An isoleucine on the last helix of the target, a signal transduction protein from Thiotrichales, lay at the heart of the binding site, where side chains from the first and third helices of an 82-residue minibinder converged.

Target sequence: MQKSLHVKNYLNPKFVTLKPDQYIKDVIFVFNKQNIFGAPVMDNLGNLVGVLSGSDCIQAAIEGNFDQNSHLTVSDLMTRDVKTVDSNYSILFIAKEFMNSPYRFFPVMDDNRVIGIINRSDILRAISDAGSPLK

Starting binder sequence: MSEEELFEALRSMLGYFLRRSGSPREAADRFERFVAENEARLRAGERVSEDGFVFPALESAEDFDRFLELAPELLKLVREPQ

Folding the sequences together gives this model.
Amino acid sequence: MQKSLHVKNYLNPKFVTLKPDQYIKDVIFVFNKQNIFGAPVMDNLGNLVGVLSGSDCIQAAIEGNFDQNSHLTVSDLMTRDVKTVDSNYSILFIAKEFMNSPYRFFPVMDDNRVIGIINRSDILRAISDAGSPLK
Amino acid sequence: MSEEELFEALRSMLGYFLRRSGSPREAADRFERFVAENEARLRAGERVSEDGFVFPALESAEDFDRFLELAPELLKLVREPQ
């Protein structure tokens, strides 16, 4: 079975994005409401400038004791060295990336644009998708 | 074997159990049992089957070792996809 399994066919194109100047308290609300555990961070020009995870938010809350620091922003906690994947990469490549890292999702790029995210459950879906090669 | 061929063999076997099990955890458990029960045959490069579904061969004992290195990490994704 040839390269029918590509990131572009398993990515999630409807994804939440964050801004660097958003307050963490508001982001936690968004994550809970949307049942998501992380999101890419985009500046006003549409550039990918970071990623933020629910784990980052939880860790900050633990370190800040009992009070949410209402002044903490996404840019204060986000990961700036963002690992991304190209939309034309194979699912094999992405599976290997997940196996070699603690990341729960990757932003998917087409040229310099974030067109979606791909997570571990998308890999599961691709593994189970027998006999449905992409044309 | 290329990495792509090795992944496809793994996907063929694991995907078979994913489609025929009540949960991803059950599929992972059944896959592990199947591989363990057929280890000698798989290491010898024999084609193995389940209920008439014939899986791609692993061409050498070295390829089987590579398969065994890849499989646990993929099973982790299957058991805990989030």
């Amino acid at each position: 079975m040839q390269k029918s399994l590509h990131v572009k066919n398993y990515l999630n194109p409807k994804f939440v994005t964050l801004k660097p100047d958003q307050y963490i308290k508001d982001v936690i609300f968004v994550f809970n409401k949307q049942n998501i555990f992380g999101a890419p961070v985009m500046d006003n020009l549409g550039n990918l400038v970071g990623v933020l995870s629910g784990s980052d938010c939880i860790q900050a809350a633990i370190e800040g004791n009992f009070d949410q620091n209402s002044h903490l922003t996404v840019s204060d906690l986000m990961t700036r060295d963002v690992k991304t994947v190209d939309s034309n990469y194979s699912i094999l490549f992405i599976a290997k990336e997940f196996m070699n890292s603690p990341y729960r999702f990757f932003p998917v790029m087409d040229d310099n644009r974030v067109i979606g995210i791909i997570n571990r459950s998308d890999i599961l879906r691709a593994i189970s998708d027998a006999g449905s090669p992409l044309k | 074997m290329s990495e792509e061929e090795l992944f496809e063999a793994l996907r063929s076997m694991l995907g078979y159990f994913l489609r025929r099990s009540g949960s991803p955890r059950e599929a992972a458990d059944r896959f592990e049992r199947f591989v363990a029960e057929n280890e000698a045959r798989l290491r010898a490069g024999e084609r193995v089957s389940e209920d008439g579904f014939v899986f791609p061969a692993l061409e050498s004992a070295e390829d089987f070792d590579r398969f065994l290195e890849l499989a646990p990490e993929l099973l982790k994704l299957v058991r805990e996809p989030q």

This residue, Ile127, was met by the binder's Arg11, Leu14, Leu18 and Leu74. A script chose the mutations, and each round applied them to the baseline, the best binder up to that point. All structures and outcomes were model predictions, and experiments might show otherwise.

## Round 1: Leu18

Valine was put in place of Leu18, which lay on the binder's first helix against the target's Ile127 and Ser128. Predicted recognition was poorer than in the baseline, and leucine stayed. Valine touched target Leu124 and Ser128 but no longer Ile127, and its smaller side chain probably buried less nonpolar surface.

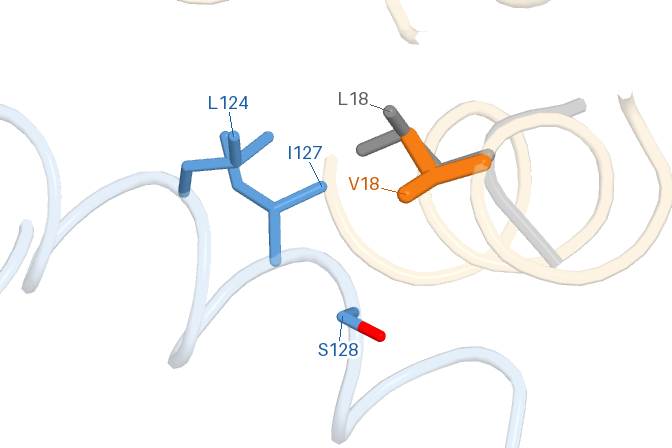
Valine in place of Leu18 near Leu124, Ile127 and Ser128, with the old side chain gray, the new one orange and target residues blue. Dashes in these pictures mark polar contacts in a single prediction; only those that persist from model to model count as bonds in the text.

## Round 2: Glu73

Methionine went in place of Glu73, a third-helix residue resting on the target's Met99. The variant was predicted to come out ahead and became the baseline. Met73 reached target Ala95 and Lys96 as well as Met99, although binder Leu77 lost touch with target Phe98. A flexible, uncharged side chain probably suited this largely nonpolar patch better than a carboxylate.

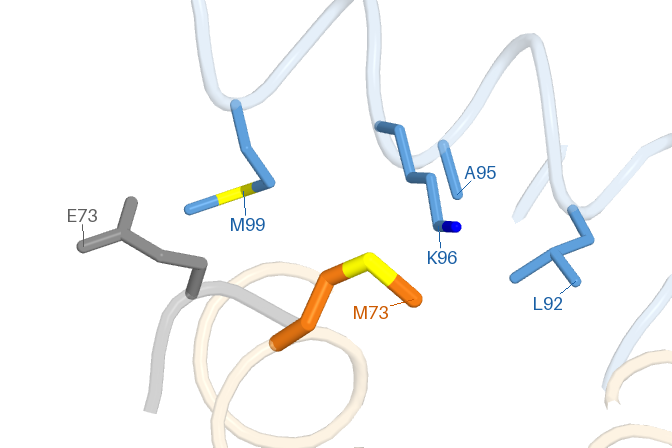
Methionine in place of Glu73, with target Leu92, Ala95, Lys96 and Met99.

## Round 3: Glu8 and Arg19

The first helix received valine in place of Glu8 and tryptophan in place of Arg19. Glu8 had touched the target's Leu5 and Leu134, while Arg19 had hydrogen-bonded to its Ser128 backbone. With both mutations, affinity was predicted to rise, and both were carried forward.

Val8 made no lasting contact. Trp19 kept the hydrogen bond and spread over target Ser128, Gly131, Ser132 and Pro133. Binder Arg20 gained a hydrogen bond to the target's Gly131 backbone, while Leu74 left target Ile127. The broad indole ring plausibly helped by covering the end of the target helix, but neither mutation was tried alone.

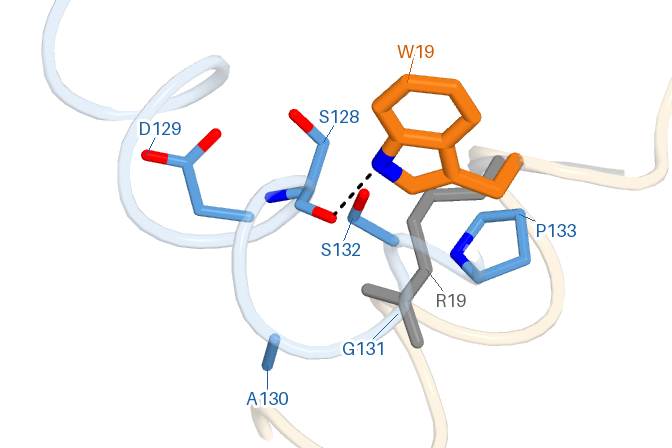
Tryptophan in place of Arg19, with target residues Ser128 to Pro133.

## Round 4: Glu3

Methionine was tried in place of Glu3, which touched the target's Leu92 from the first helix and formed a salt bridge with its Lys96. Binding was expected to be far weaker than the baseline's, and glutamate stayed. The binder could no longer be placed reliably, suggesting that the charge pair had helped to anchor it.

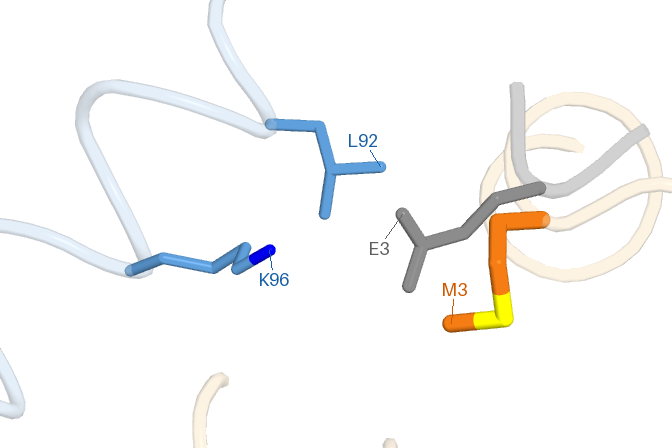
Methionine in place of Glu3, with target Leu92 and Lys96.

## Round 5: Gln82

At the binder's tail, asparagine went in place of Gln82, which had leaned on and hydrogen-bonded to the target's Arg104. Predicted recognition was about equal to that of the baseline, which stood. The shorter amide only grazed target Arg104 and Arg120, so the hydrogen bond was probably worth little.

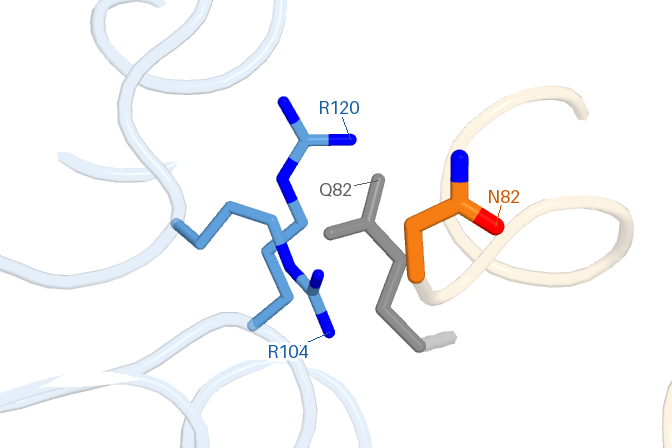
Asparagine in place of Gln82, with target Arg104 and Arg120.

## Round 6: Leu18

Isoleucine was put in place of Leu18, which by now touched the target's Leu124, Ile127 and Ser128. The variant was predicted to come out about level and was not kept. Isoleucine retained only the Ser128 contact, yet avoided valine's penalty, suggesting that nonpolar bulk mattered more here than any particular contact.

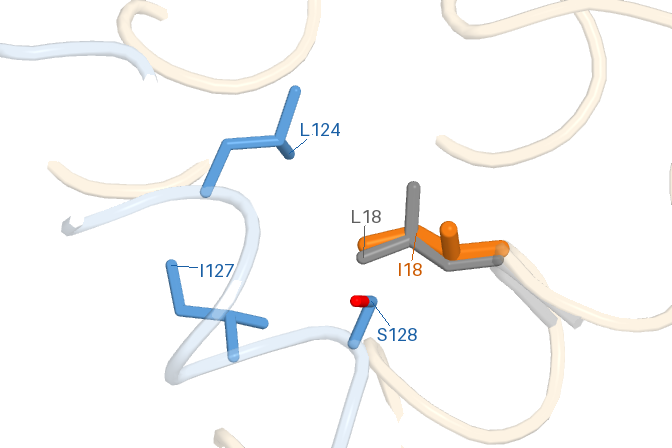
Isoleucine in place of Leu18, with target Leu124, Ile127 and Ser128.

## Round 7: Glu4 and Trp19

Isoleucine in place of Glu4 was paired with arginine in place of Trp19. On the first helix, Glu4 had hydrogen-bonded to the target's Ser90 and touched its Leu92, while Trp19 had covered target Ser128 and Gly131 to Pro133. Affinity was predicted to fall sharply, and the pair was dropped.

Ile4 touched target Gln2 and Leu92 but offered no hydrogen bond, and Arg19 held only Ser128. Binder Arg20 lost its backbone bond, though Leu74 regained target Ile127. Either mutation, or both, could have caused the decline.

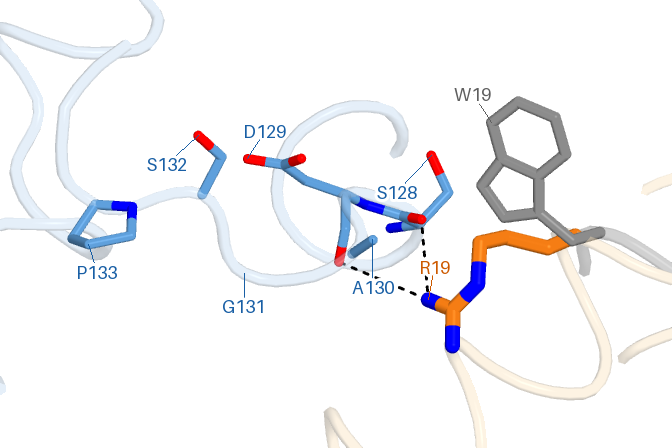
Arginine in place of Trp19, with target residues Ser128 to Pro133.

## Round 8: Leu18 and Trp19

Methionine in place of Leu18 accompanied arginine in place of Trp19, changing neighbours that had lain along the target between Leu124 and Pro133. Binding was expected to be roughly on par with that of the baseline, which was retained.

Met18 preserved leucine's contacts. Arg19 bonded to the target backbone at Ser128 and Asp129 and touched Ala130, while binder Arg11 lost target Ala130 and Arg20 its bond to target Gly131. Tryptophan was thus dispensable in this setting. That cast suspicion on the loss of Glu4 in round 7, although methionine may have compensated here.

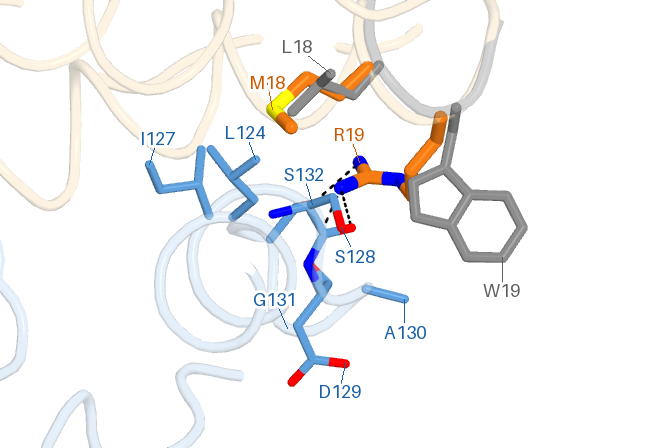
Methionine in place of Leu18 and arginine in place of Trp19, with target Leu124 and Ile127 to Ser132.

## Round 9: Leu74

Tyrosine went in place of Leu74, a third-helix residue that only brushed the target's Ala95 and Ile127. Predicted recognition was far poorer than in the baseline, and leucine stayed. No dependable binding arrangement emerged. Perhaps the space between the proteins could not hold a larger, rigid ring with a polar tip.

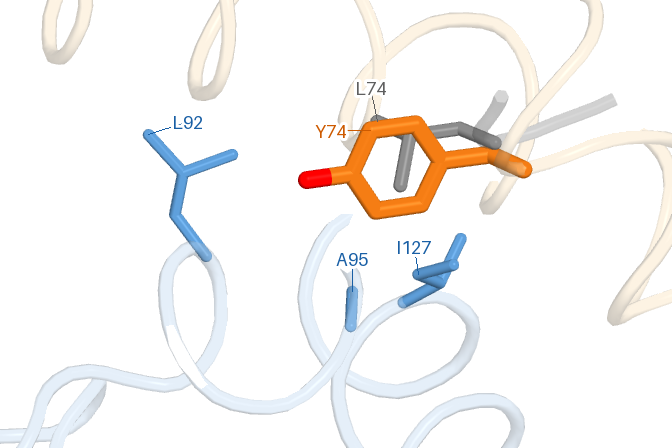
Tyrosine in place of Leu74, with target Leu92, Ala95 and Ile127.

## Round 10: Gly15

Serine was put in place of Gly15, where the first helix skimmed the target's Ile127, Ser128 and Gly131. The variant was predicted to come out behind and was set aside. Serine touched target Ser128 and Ala130 and bonded to the Gly131 backbone. However, binder Trp19 no longer rested on Ser128, and binder Arg20 and Gln82 lost their hydrogen bonds. Even a small side chain seemed to disturb the surrounding fit.

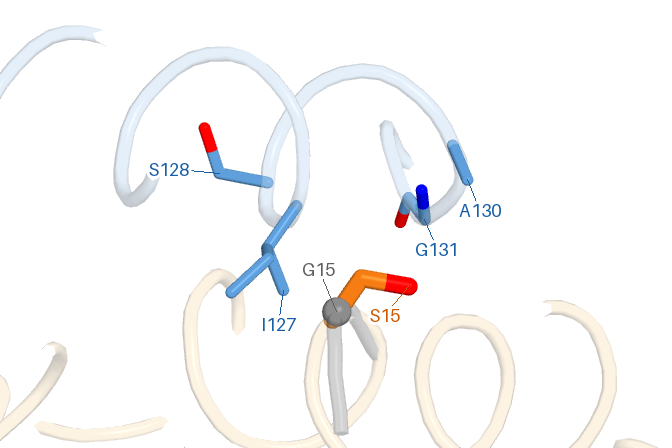
Serine in place of Gly15, with target Ile127, Ser128, Ala130 and Gly131.

## Round 11: Val8 and Leu18

Asparagine went in place of both Val8, which had no regular partner, and Leu18, which lay against the target's Leu124, Ile127 and Ser128. Affinity was predicted to fall steeply, and neither mutation was kept. Asn8 remained unengaged and Asn18 only hydrogen-bonded to Ser128, while binder Leu74 returned to Ile127. Lost nonpolar packing at position 18 was the likelier cause, though it was not isolated.

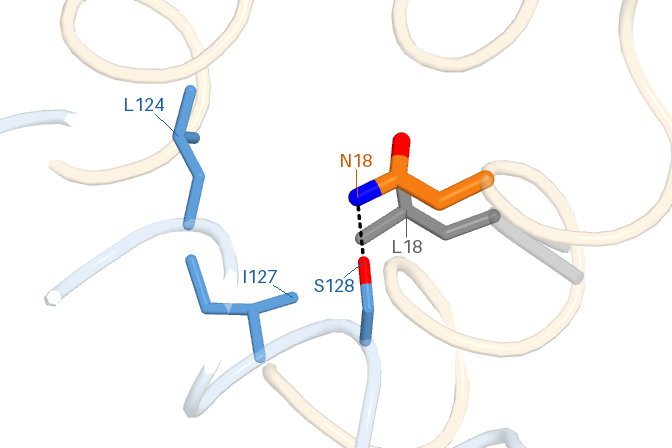
Asparagine in place of Leu18, with target Leu124, Ile127 and Ser128.

## Round 12: Leu10

Isoleucine was tried in place of Leu10, a first-helix residue without persistent target contact. Binding was expected to be stronger, and the variant became the baseline. Ile10 did not engage the target either, so the contacts left the gain unexplained.

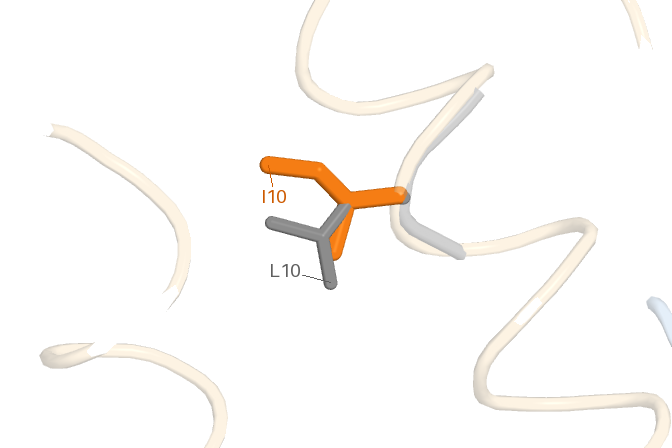
Isoleucine in place of Leu10, with no target residue near enough to be drawn.

## Round 13: Lys76 and Pro81

The binder received phenylalanine in place of Lys76, on the third helix, and tyrosine in place of Pro81, in the tail. The old residues had touched the target's Met99 and Leu124, respectively. Predicted recognition was far poorer, and the baseline stood. Both contacts survived, and Tyr81 added target Ser121, so the contacts offered no explanation. Losing lysine's charge or proline's rigidity may have mattered.

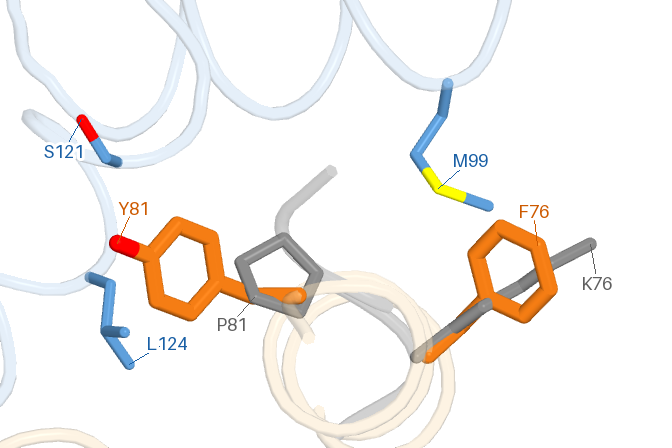
Phenylalanine in place of Lys76 and tyrosine in place of Pro81, with target Met99, Ser121 and Leu124.

## Round 14: Gly15

Asparagine went in place of Gly15, still lightly touching the target's Ile127, Ser128 and Gly131. The variant was predicted to come out far behind, and glycine stayed. Asn15 met target Ser128 and Ala130, and binder Tyr16 and Phe53 reached target Pro133, but Arg20 again lost its bond to target Gly131. As with serine, added bulk probably shifted a close fit, despite creating new contacts.

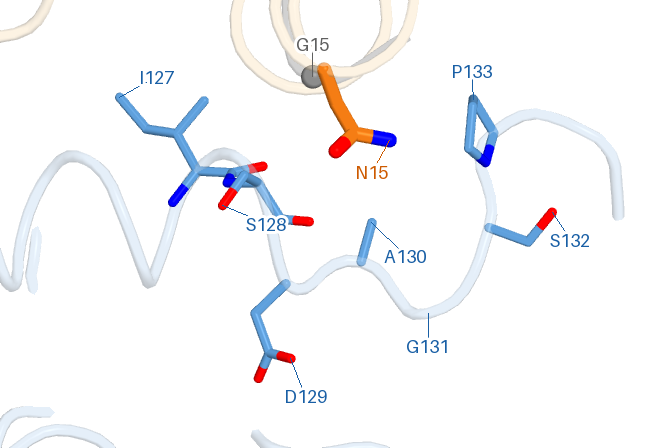
Asparagine in place of Gly15, with target residues Ile127 to Pro133.

## Round 15: Met73

Lysine was put in place of Met73, which had covered the target's Ala95, Lys96 and Met99. Affinity was predicted to drop greatly, and methionine remained. The binder's position became uncertain. A positive charge beside target Lys96 was probably unfavorable, and with glutamate also inferior, the patch appeared to prefer an uncharged partner.

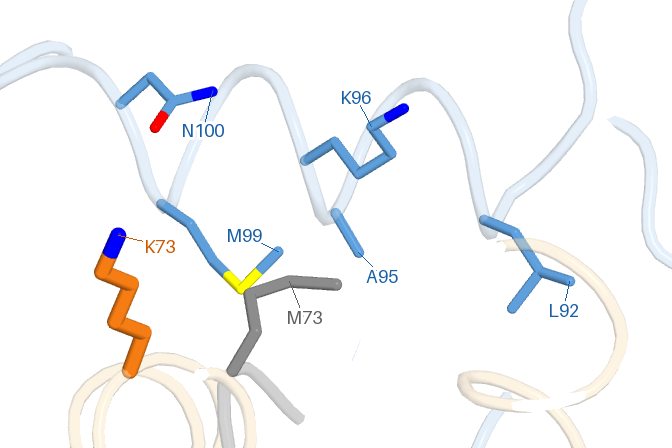
Lysine in place of Met73, with target Ala95, Lys96 and Met99.

## Round 16: Ser12 and Gln82

Alanine in place of Ser12 was combined with asparagine in place of Gln82. Ser12 had grazed the target's Ala130 from the first helix, and Gln82 now rested on target Arg120. Binding was expected to be about on par, and the baseline was unchanged. Ala12 likewise grazed Ala130, Asn82 brushed target Arg104 and Arg120, and binder Pro81 left target Leu124. These peripheral contacts apparently contributed little.

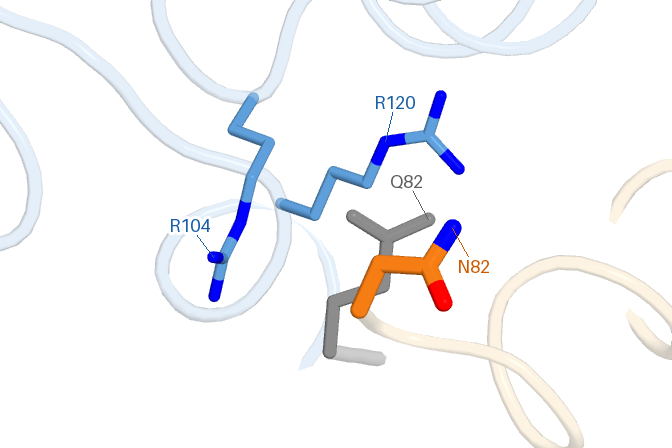
Asparagine in place of Gln82, with target Arg104 and Arg120.

## Round 17: Gln82

Asparagine in place of Gln82 was tried alone again, with the glutamine still lying against the target's Arg120. Predicted recognition was about equal to the baseline's, and glutamine stayed. This time Asn82 touched target Phe37. Such shifting partners suggested a mobile tail.

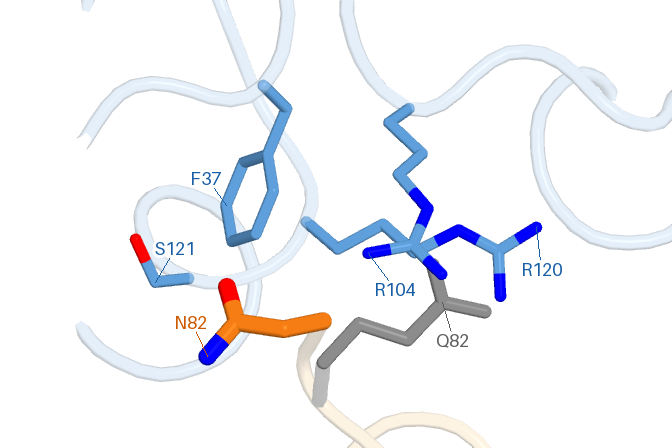
Asparagine in place of Gln82, with target Phe37, Arg104, Arg120 and Ser121.

## The resulting design

The best design was that of round 12, predicted to bind far better than the start. It carried valine in place of Glu8, isoleucine in place of Leu10, tryptophan in place of Arg19 and methionine in place of Glu73.

Final binder sequence: MSEEELFVAIRSMLGYFLWRSGSPREAADRFERFVAENEARLRAGERVSEDGFVFPALESAEDFDRFLELAPMLLKLVREPQ

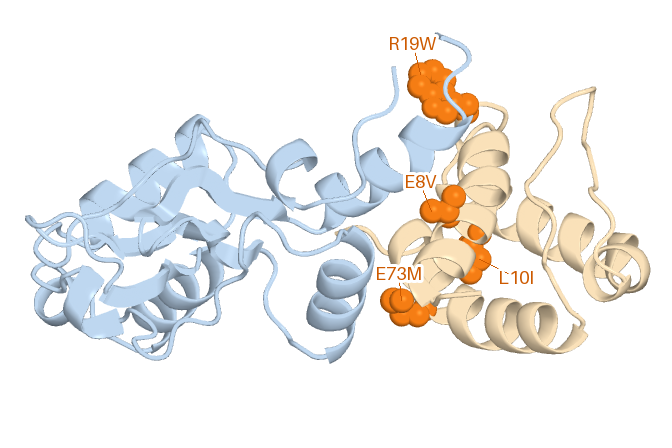
The final complex, with the target pale blue, the binder pale orange and the side chains that differ from the start as orange spheres.

## What the target preferred

The predictions favored a nonpolar core, with binder Phe7, Leu14 and Leu18 around target Ile127, binder Val78 on target Leu124, and binder Met73 and Leu77 over target Ala95 and Met99. Position 18 did best with a nonpolar side chain of about leucine's size, and position 73 with methionine.

Around that core they favored Glu3 paired with target Lys96 and, less certainly, Glu4 bonded to target Ser90. Binder Arg11, Trp19 and Arg20 held the target backbone near the end of its last helix, although arginine could serve at position 19 alongside Met18. Isoleucine was preferred at position 10 for no evident reason, and position 82 accepted either amide.

The predictions argued against removing the binder's acid at position 3, adding a side chain at 15, shrinking the one at 18 or (probably) making it polar, placing a charge at 73 or tyrosine at 74, and introducing aromatic rings at 76 and 81 together.